# Side-chain swaps in a minibinder for holo-[acyl-carrier-protein] synthase

The target is holo-[acyl-carrier-protein] synthase from Ideonella, an enzyme that attaches a phosphopantetheine arm to acyl carrier protein. The site is largely helical, with strand and loop contributions, and mixes hydrophobic and charged side chains.

Target sequence: MMSALQIDPQWVAQALPGQRLCAGIDTVALSSLRESLSAFGPRFVQRLFTAQEQAVAAESTDGGVERLAARFAAKEAVIKAFGLSEVGVDWRDIEVWRTPSGAPELRLHGRAWAHAQALGVRSMTLSMSHDGDQACALVVALAEGPIKP

Starting binder, 94 residues: RRRFSPAEREAIRLLRRLQRMMREDPEGFAEEFANADPDSPFSREMRRSMESLRSEPVEFADDLKLFFYFVGKYGPKRPSFPKVFGNELLREAE

Predicted starting complex, target first:
Amino acid sequence: MMSALQIDPQWVAQALPGQRLCAGIDTVALSSLRESLSAFGPRFVQRLFTAQEQAVAAESTDGGVERLAARFAAKEAVIKAFGLSEVGVDWRDIEVWRTPSGAPELRLHGRAWAHAQALGVRSMTLSMSHDGDQACALVVALAEGPIKP
Amino acid sequence: RRRFSPAEREAIRLLRRLQRMMREDPEGFAEEFANADPDSPFSREMRRSMESLRSEPVEFADDLKLFFYFVGKYGPKRPSFPKVFGNELLREAE
């Protein structure tokens, strides 16, 4: 049973007048990810996921695909939230890092970071969930600066 | 800065054509790949290119094969995914 996607109310409470919300959501079938892993093996993982993301997946004896699928969905959610489909970014520059508490945290690097800064992105939050054959991710961000009509 | 084999250069040309199609004719792109027909003209070109790249021991050749795989698998339903990936490969190729 899939857990609800939730945004920390204290993060929401920090929004200031005049800030913009950017949001993206994505779902990924675990079976689809398994097909890609079978077809291309290590290169698929190495090209799309950071070493840290791979290490998190490797901690599970039977849940590694779920963790990779959730991170795939999170990266897609970021691309949607910041309109990166027209920008060539390295997928590993969109990183889901695990905090010491075990909570996921988005970290952007390289061109993904540069683009987010150009958009005025000030803070981001990530929620991920998986159950059965589905993984999903929701990204919400607060950005400063005018939304031009 | 990069020197590319003949197989890589052919694959980069095909990559550019697919990126242009995704950008300029997204409906035609979707129709071309909607049924994942392995014998469509683009599917045959991609398969031939992937076969030529198989003997290349460099990571960039593997990335090009991955791109063609993504076009076939995700293009009809998630066209932004191969588009983003392909744009990054073109930047790496200059």

Every structure and outcome here comes from computation, with no affinity measured. Swaps always refer to the binder, and each mutant is built on and compared with the best design so far.

## 1. K65R/L66M/F70L/E88Q

In binder helix 4, K65 touches target F40, L66 meets target F40, F44 and R47, and F70 meets target F44 and L48. In helix 5, E88 lies against target V89 and D90. What does K65R/L66M/F70L/E88Q do?

Predicted affinity rises, and all four swaps carry forward. R65 keeps its contact, M66 adds target R43, and L70 loses target L48. Q88 hydrogen-bonds to target D90 and the backbones of R47 and W91. Replacing acid–acid repulsion with hydrogen bonds plausibly helps, though no swap is isolated.

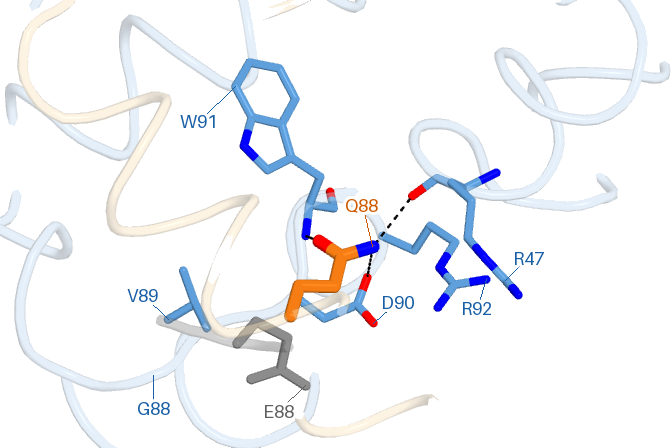
E88Q near target R47, D90 and W91, with the old side chain gray, the new one orange and target residues blue. Here and below, any dashes link polar atoms that lie close in one sampled model; the discussion ignores those that don't recur across predictions.

## 2. Y69K

Binder Y69, in helix 4, rests on target S36, A39 and F40 and hydrogen-bonds to the E35 backbone. How does Y69K fare?

It scores far below the best design so far. K69 finds no stable partner, and the binder shifts. A flexible, charged chain probably cannot cover this patch as a ring does.

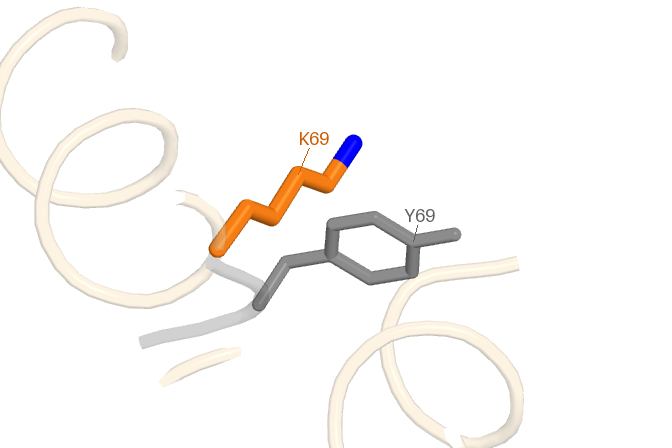
Y69K, with the old binder overlaid on the new pose and no target residue near enough to draw.

## 3. Y69M/K73R/F81Y/K83E

A turn beyond Y69, binder K73 touches target S32 and pairs with E35. In helix 5, F81 contacts target F72 and W91, and K83 pairs with target E86. What follows from Y69M/K73R/F81Y/K83E?

The result is a predicted loss. R73 keeps the salt bridge and Y81 hydrogen-bonds to target D26, but M69 retains only target F40, and E83 faces the target's acidic E86. Reduced packing and repulsion may both contribute.

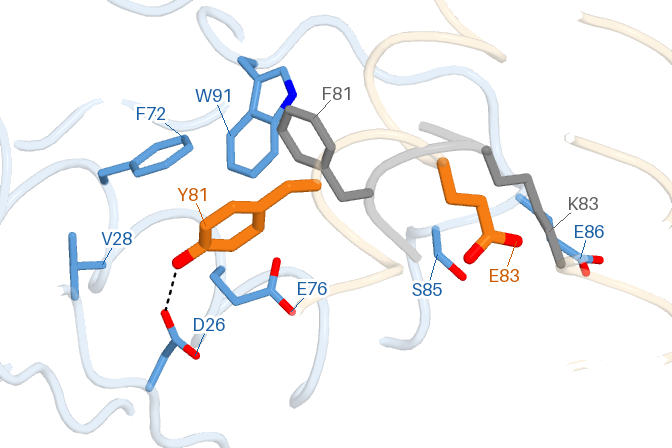
F81Y/K83E with target D26, F72, E86 and W91.

## 4. R65Q/F81W/F85W/L89I

Binder R65 touches target F40, and F81 touches target F72 and W91. In helix 5, F85 and L89 meet target R47, with F85 also reaching target L48. What happens with R65Q/F81W/F85W/L89I?

Predicted affinity falls sharply, and the binder cannot be placed reliably. Two tryptophans might crowd the interface, but there are no dependable contacts to confirm this.

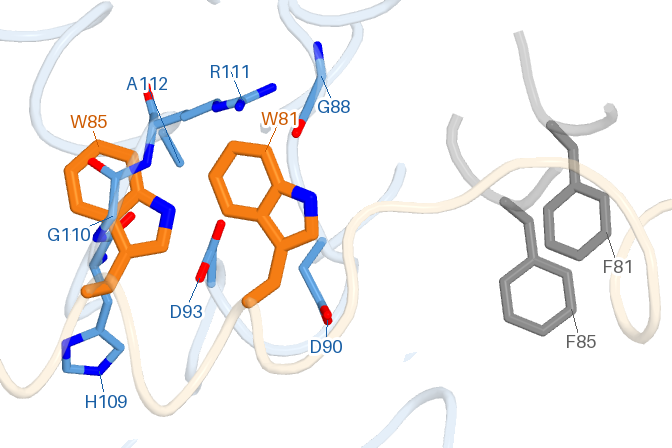
F81W/F85W overlaid on the earlier pose, with target G88, D90 and R111.

## 5. Y69W/R78K/S80A/R91F

Binder Y69 covers the target's F40 patch, and loop residue R78 pairs with target D26 while contacting T27, F72 and E76. In helix 5, S80 hydrogen-bonds to target E76, and R91 to the target's G88 and V89 backbones. Where does Y69W/R78K/S80A/R91F land?

This mutant scores far below the best design so far. W69 still reaches target F40 and A80 touches target I79, but F91 has no lasting contact. K78 keeps only its salt bridge and approaches the target's positive K80. Lost hydrogen bonds are one possible cause.

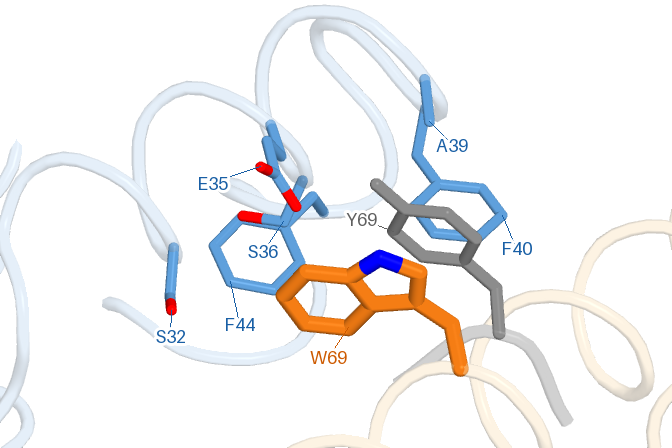
Y69W beside target E35, S36 and F40.

## 6. E59S

Binder E59, in helix 4, leans on target R43. What is the effect of E59S?

The swap is predicted to impair binding. S59 hardly reaches that arginine, suggesting that glutamate's length and negative charge are useful here.

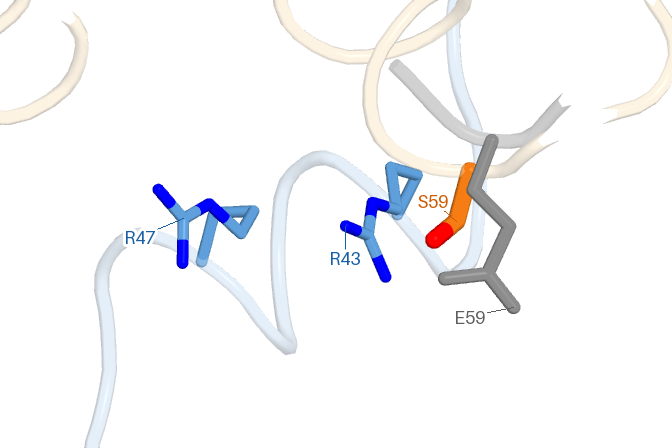
E59S with target R43 and R47.

## 7. R65H

Binder R65 lies against target F40. How does R65H compare?

It brings a large predicted loss. H65 still touches target F40, so local contacts do not explain the result. Elsewhere, binder Y74 loses hydrogen bonds to target S32 and S36, and binder Q88 loses one to target W91, which may reflect an indirect effect.

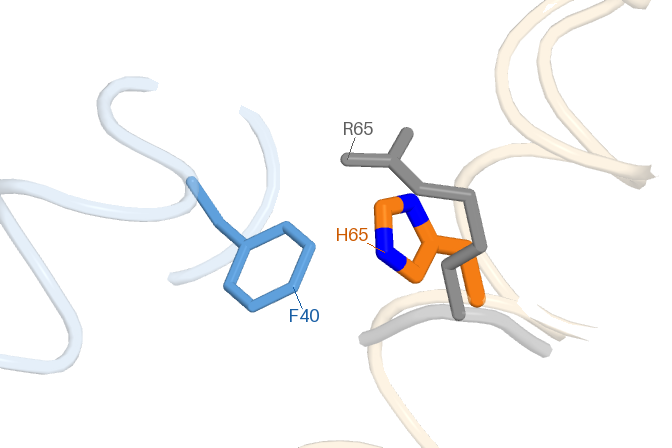
R65H beside target F40.

## 8. M66A/L70Y/R78K/Q88R

Binder M66 spans target F40, R43, F44 and R47, and L70 touches target F44. R78 pairs with target D26, while Q88 hydrogen-bonds to target R47, D90 and W91. What comes of M66A/L70Y/R78K/Q88R?

Predicted affinity falls. Y70 and K78 preserve their contacts, but A66 loses target R43 and F44. R88 gives up the hydrogen bonds and sits near the target's positive R92. Thinner packing and poorer polar matching are plausible causes.

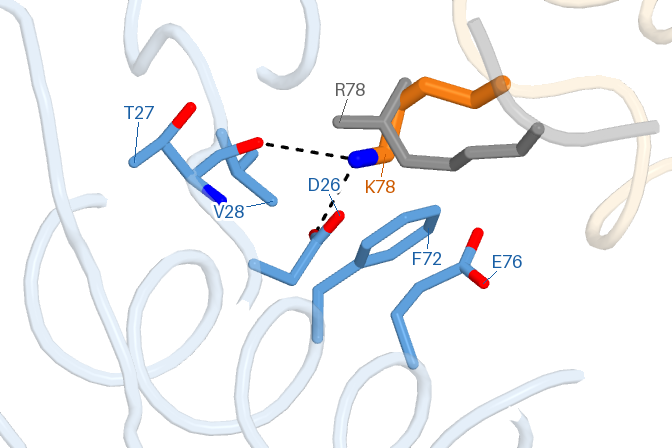
R78K with target D26, T27, F72 and E76.

## 9. Q88Y

Binder Q88 hydrogen-bonds to target D90 and the R47 and W91 backbones. What does Q88Y do alone?

It scores below the best design so far. Y88 lies against target R47, G88, V89 and D90 but hydrogen-bonds only to R47. Extra packing apparently cannot replace an amide that both donates and accepts hydrogen bonds.

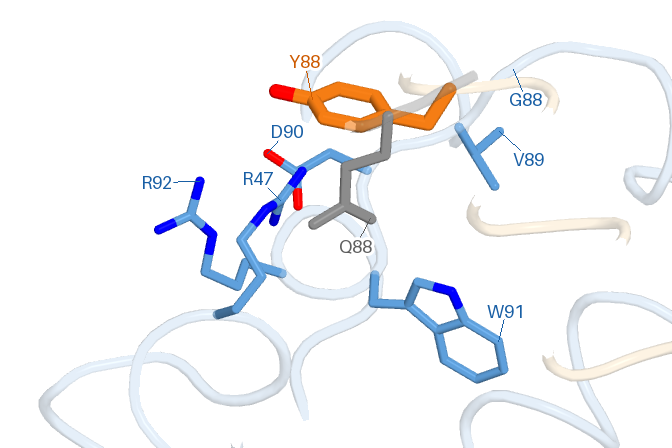
Q88Y among target R47, G88, V89 and D90.

## 10. E92W

Binder E92, in helix 5, forms salt bridges with target R47 and R92 but sits near the target's acidic D90. Which way does E92W move the prediction?

Predicted affinity falls. W92 simply rests on target R47, so the salt bridges probably outweigh the nearby repulsion.

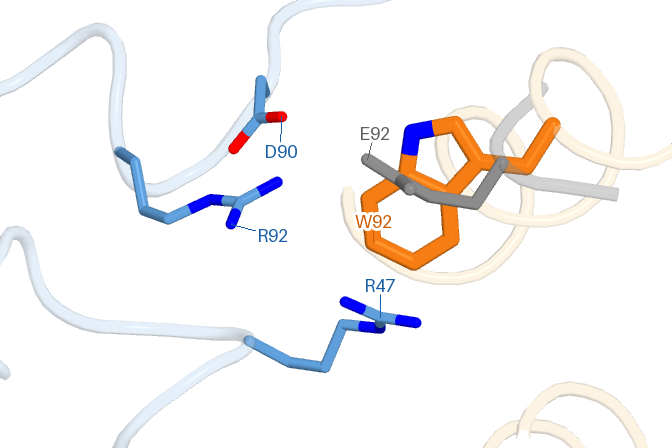
E92W with target R47, D90 and R92.

## 11. M66L/F85L/Q88E/R91A

Binder M66 spans target F40, R43, F44 and R47, and F85 touches target R47 and L48. Binder Q88 and R91 hydrogen-bond to the target's G88–D90 loop. How does M66L/F85L/Q88E/R91A perform?

The combination is predicted to impair binding greatly. L66 loses target R43, L85 loses target L48, and A91 has no consistent partner. E88 pairs with target R47 but puts negative charge back beside D90. Any of these changes could share the blame.

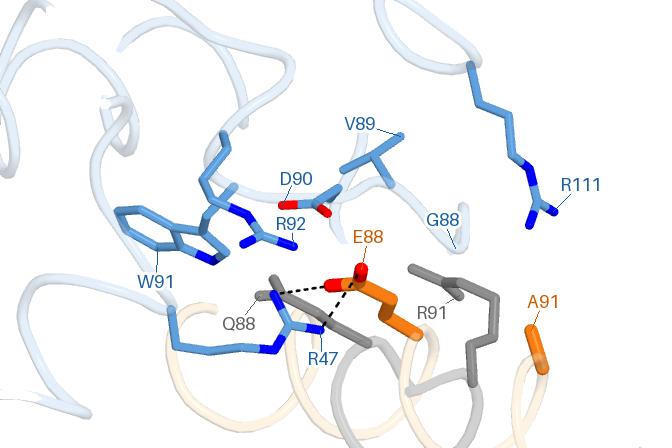
Q88E/R91A near target R47, G88, D90 and R111.

## 12. Y69R

Binder Y69 sits over target S36, A39 and F40. What happens with Y69R?

A large predicted loss follows, with no trustworthy placement of the binder. Together with Y69K, this suggests that a long, positive side chain is a poor substitute for the ring.

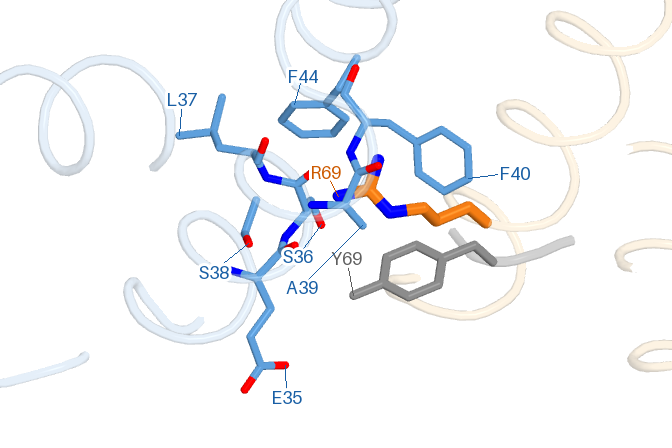
Y69R overlaid on the earlier pose, with target S36, A39 and F40.

## 13. S80R

Binder S80 hydrogen-bonds to target E76. What does S80R bring?

It is predicted to improve binding and carries forward. R80 gives up that bond but lies along target I79 and K80, while binder Y69 regains a hydrogen bond to target S36. Packing by arginine's long stem may outweigh the like charge of target K80.

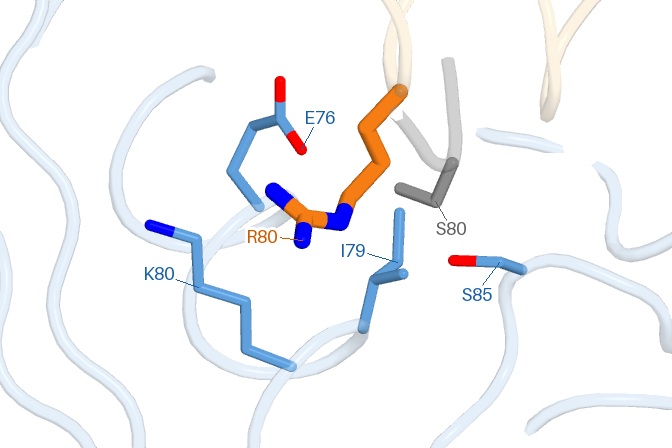
S80R with target E76, I79 and K80.

## 14. R65V/Y69F/Y74D/V84F

In helix 4, binder R65 touches target F40, Y69 hydrogen-bonds to target S36, and Y74 to target S32 and S36. In helix 5, V84 contacts target I79, S85 and W91. How does R65V/Y69F/Y74D/V84F fare?

It scores far below the best design so far. V65 keeps its contact and F84 adds target L84 and V89, but F69 and D74 lack the tyrosines' hydrogen bonds. Those losses may matter, although the swaps are not tested separately.

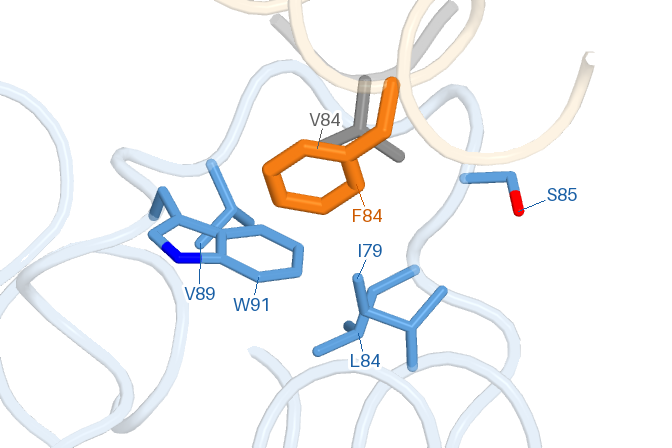
V84F among target I79, L84, S85, V89 and W91.

## 15. R23M/D63N/V84I/R91V

Binder R23, in helix 1, touches target E86, and D63, in helix 4, pairs with target R43 and R47. V84 meets target I79, S85 and W91, and R91 contacts target G88 and R111. What results from R23M/D63N/V84I/R91V?

Predicted affinity falls steeply, and the binding arrangement is uncertain. Removing D63's charge is a reasonable suspect, but no reliable contacts establish the cause.

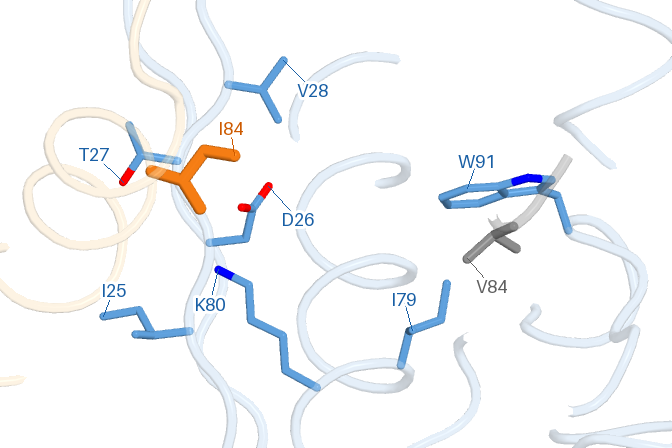
V84I overlaid on the earlier pose, with target D26, I79, K80 and W91.

## The overall best design

Mutant 13, carrying K65R/L66M/F70L/S80R/E88Q, scores far above the start and has a confidently predicted interface.

Final sequence: RRRFSPAEREAIRLLRRLQRMMREDPEGFAEEFANADPDSPFSREMRRSMESLRSEPVEFADDLRMFFYLVGKYGPKRPRFPKVFGNQLLREAE

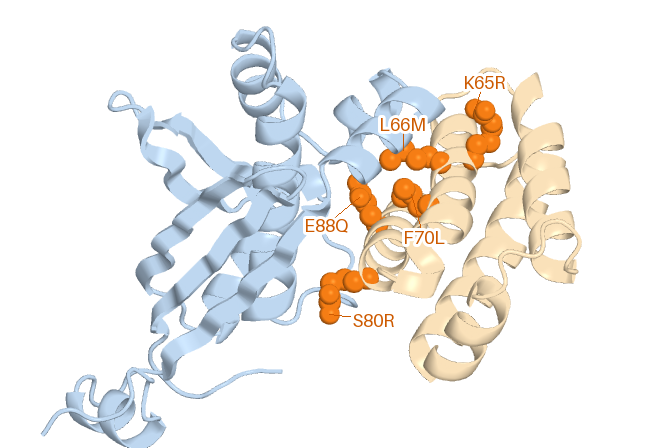
The final complex, with the target pale blue, the binder pale orange and side chains that differ from the start as orange spheres.

## What this target wants

Binder helices 4 and 5 carry most of the modelled interface. Around target F40, the predictions favor tyrosine at binder position 69 and arginine over histidine at 65. They also favor glutamates at 59 and 92 facing target arginines, glutamine at 88 beside target D90, and arginine at 80 reaching target I79.

Other preferences are less certain because they come from combined swaps. The favored binder uses M66, F81, V84 and F85 for hydrophobic packing, D63, K73, R78 and K83 for salt bridges, and Y74 and R91 for hydrogen bonds.

The predictions argue against lysine or arginine at 69, removing acids that face target R43 and R47, and trading the hydrogen bonds at 88 for bulk.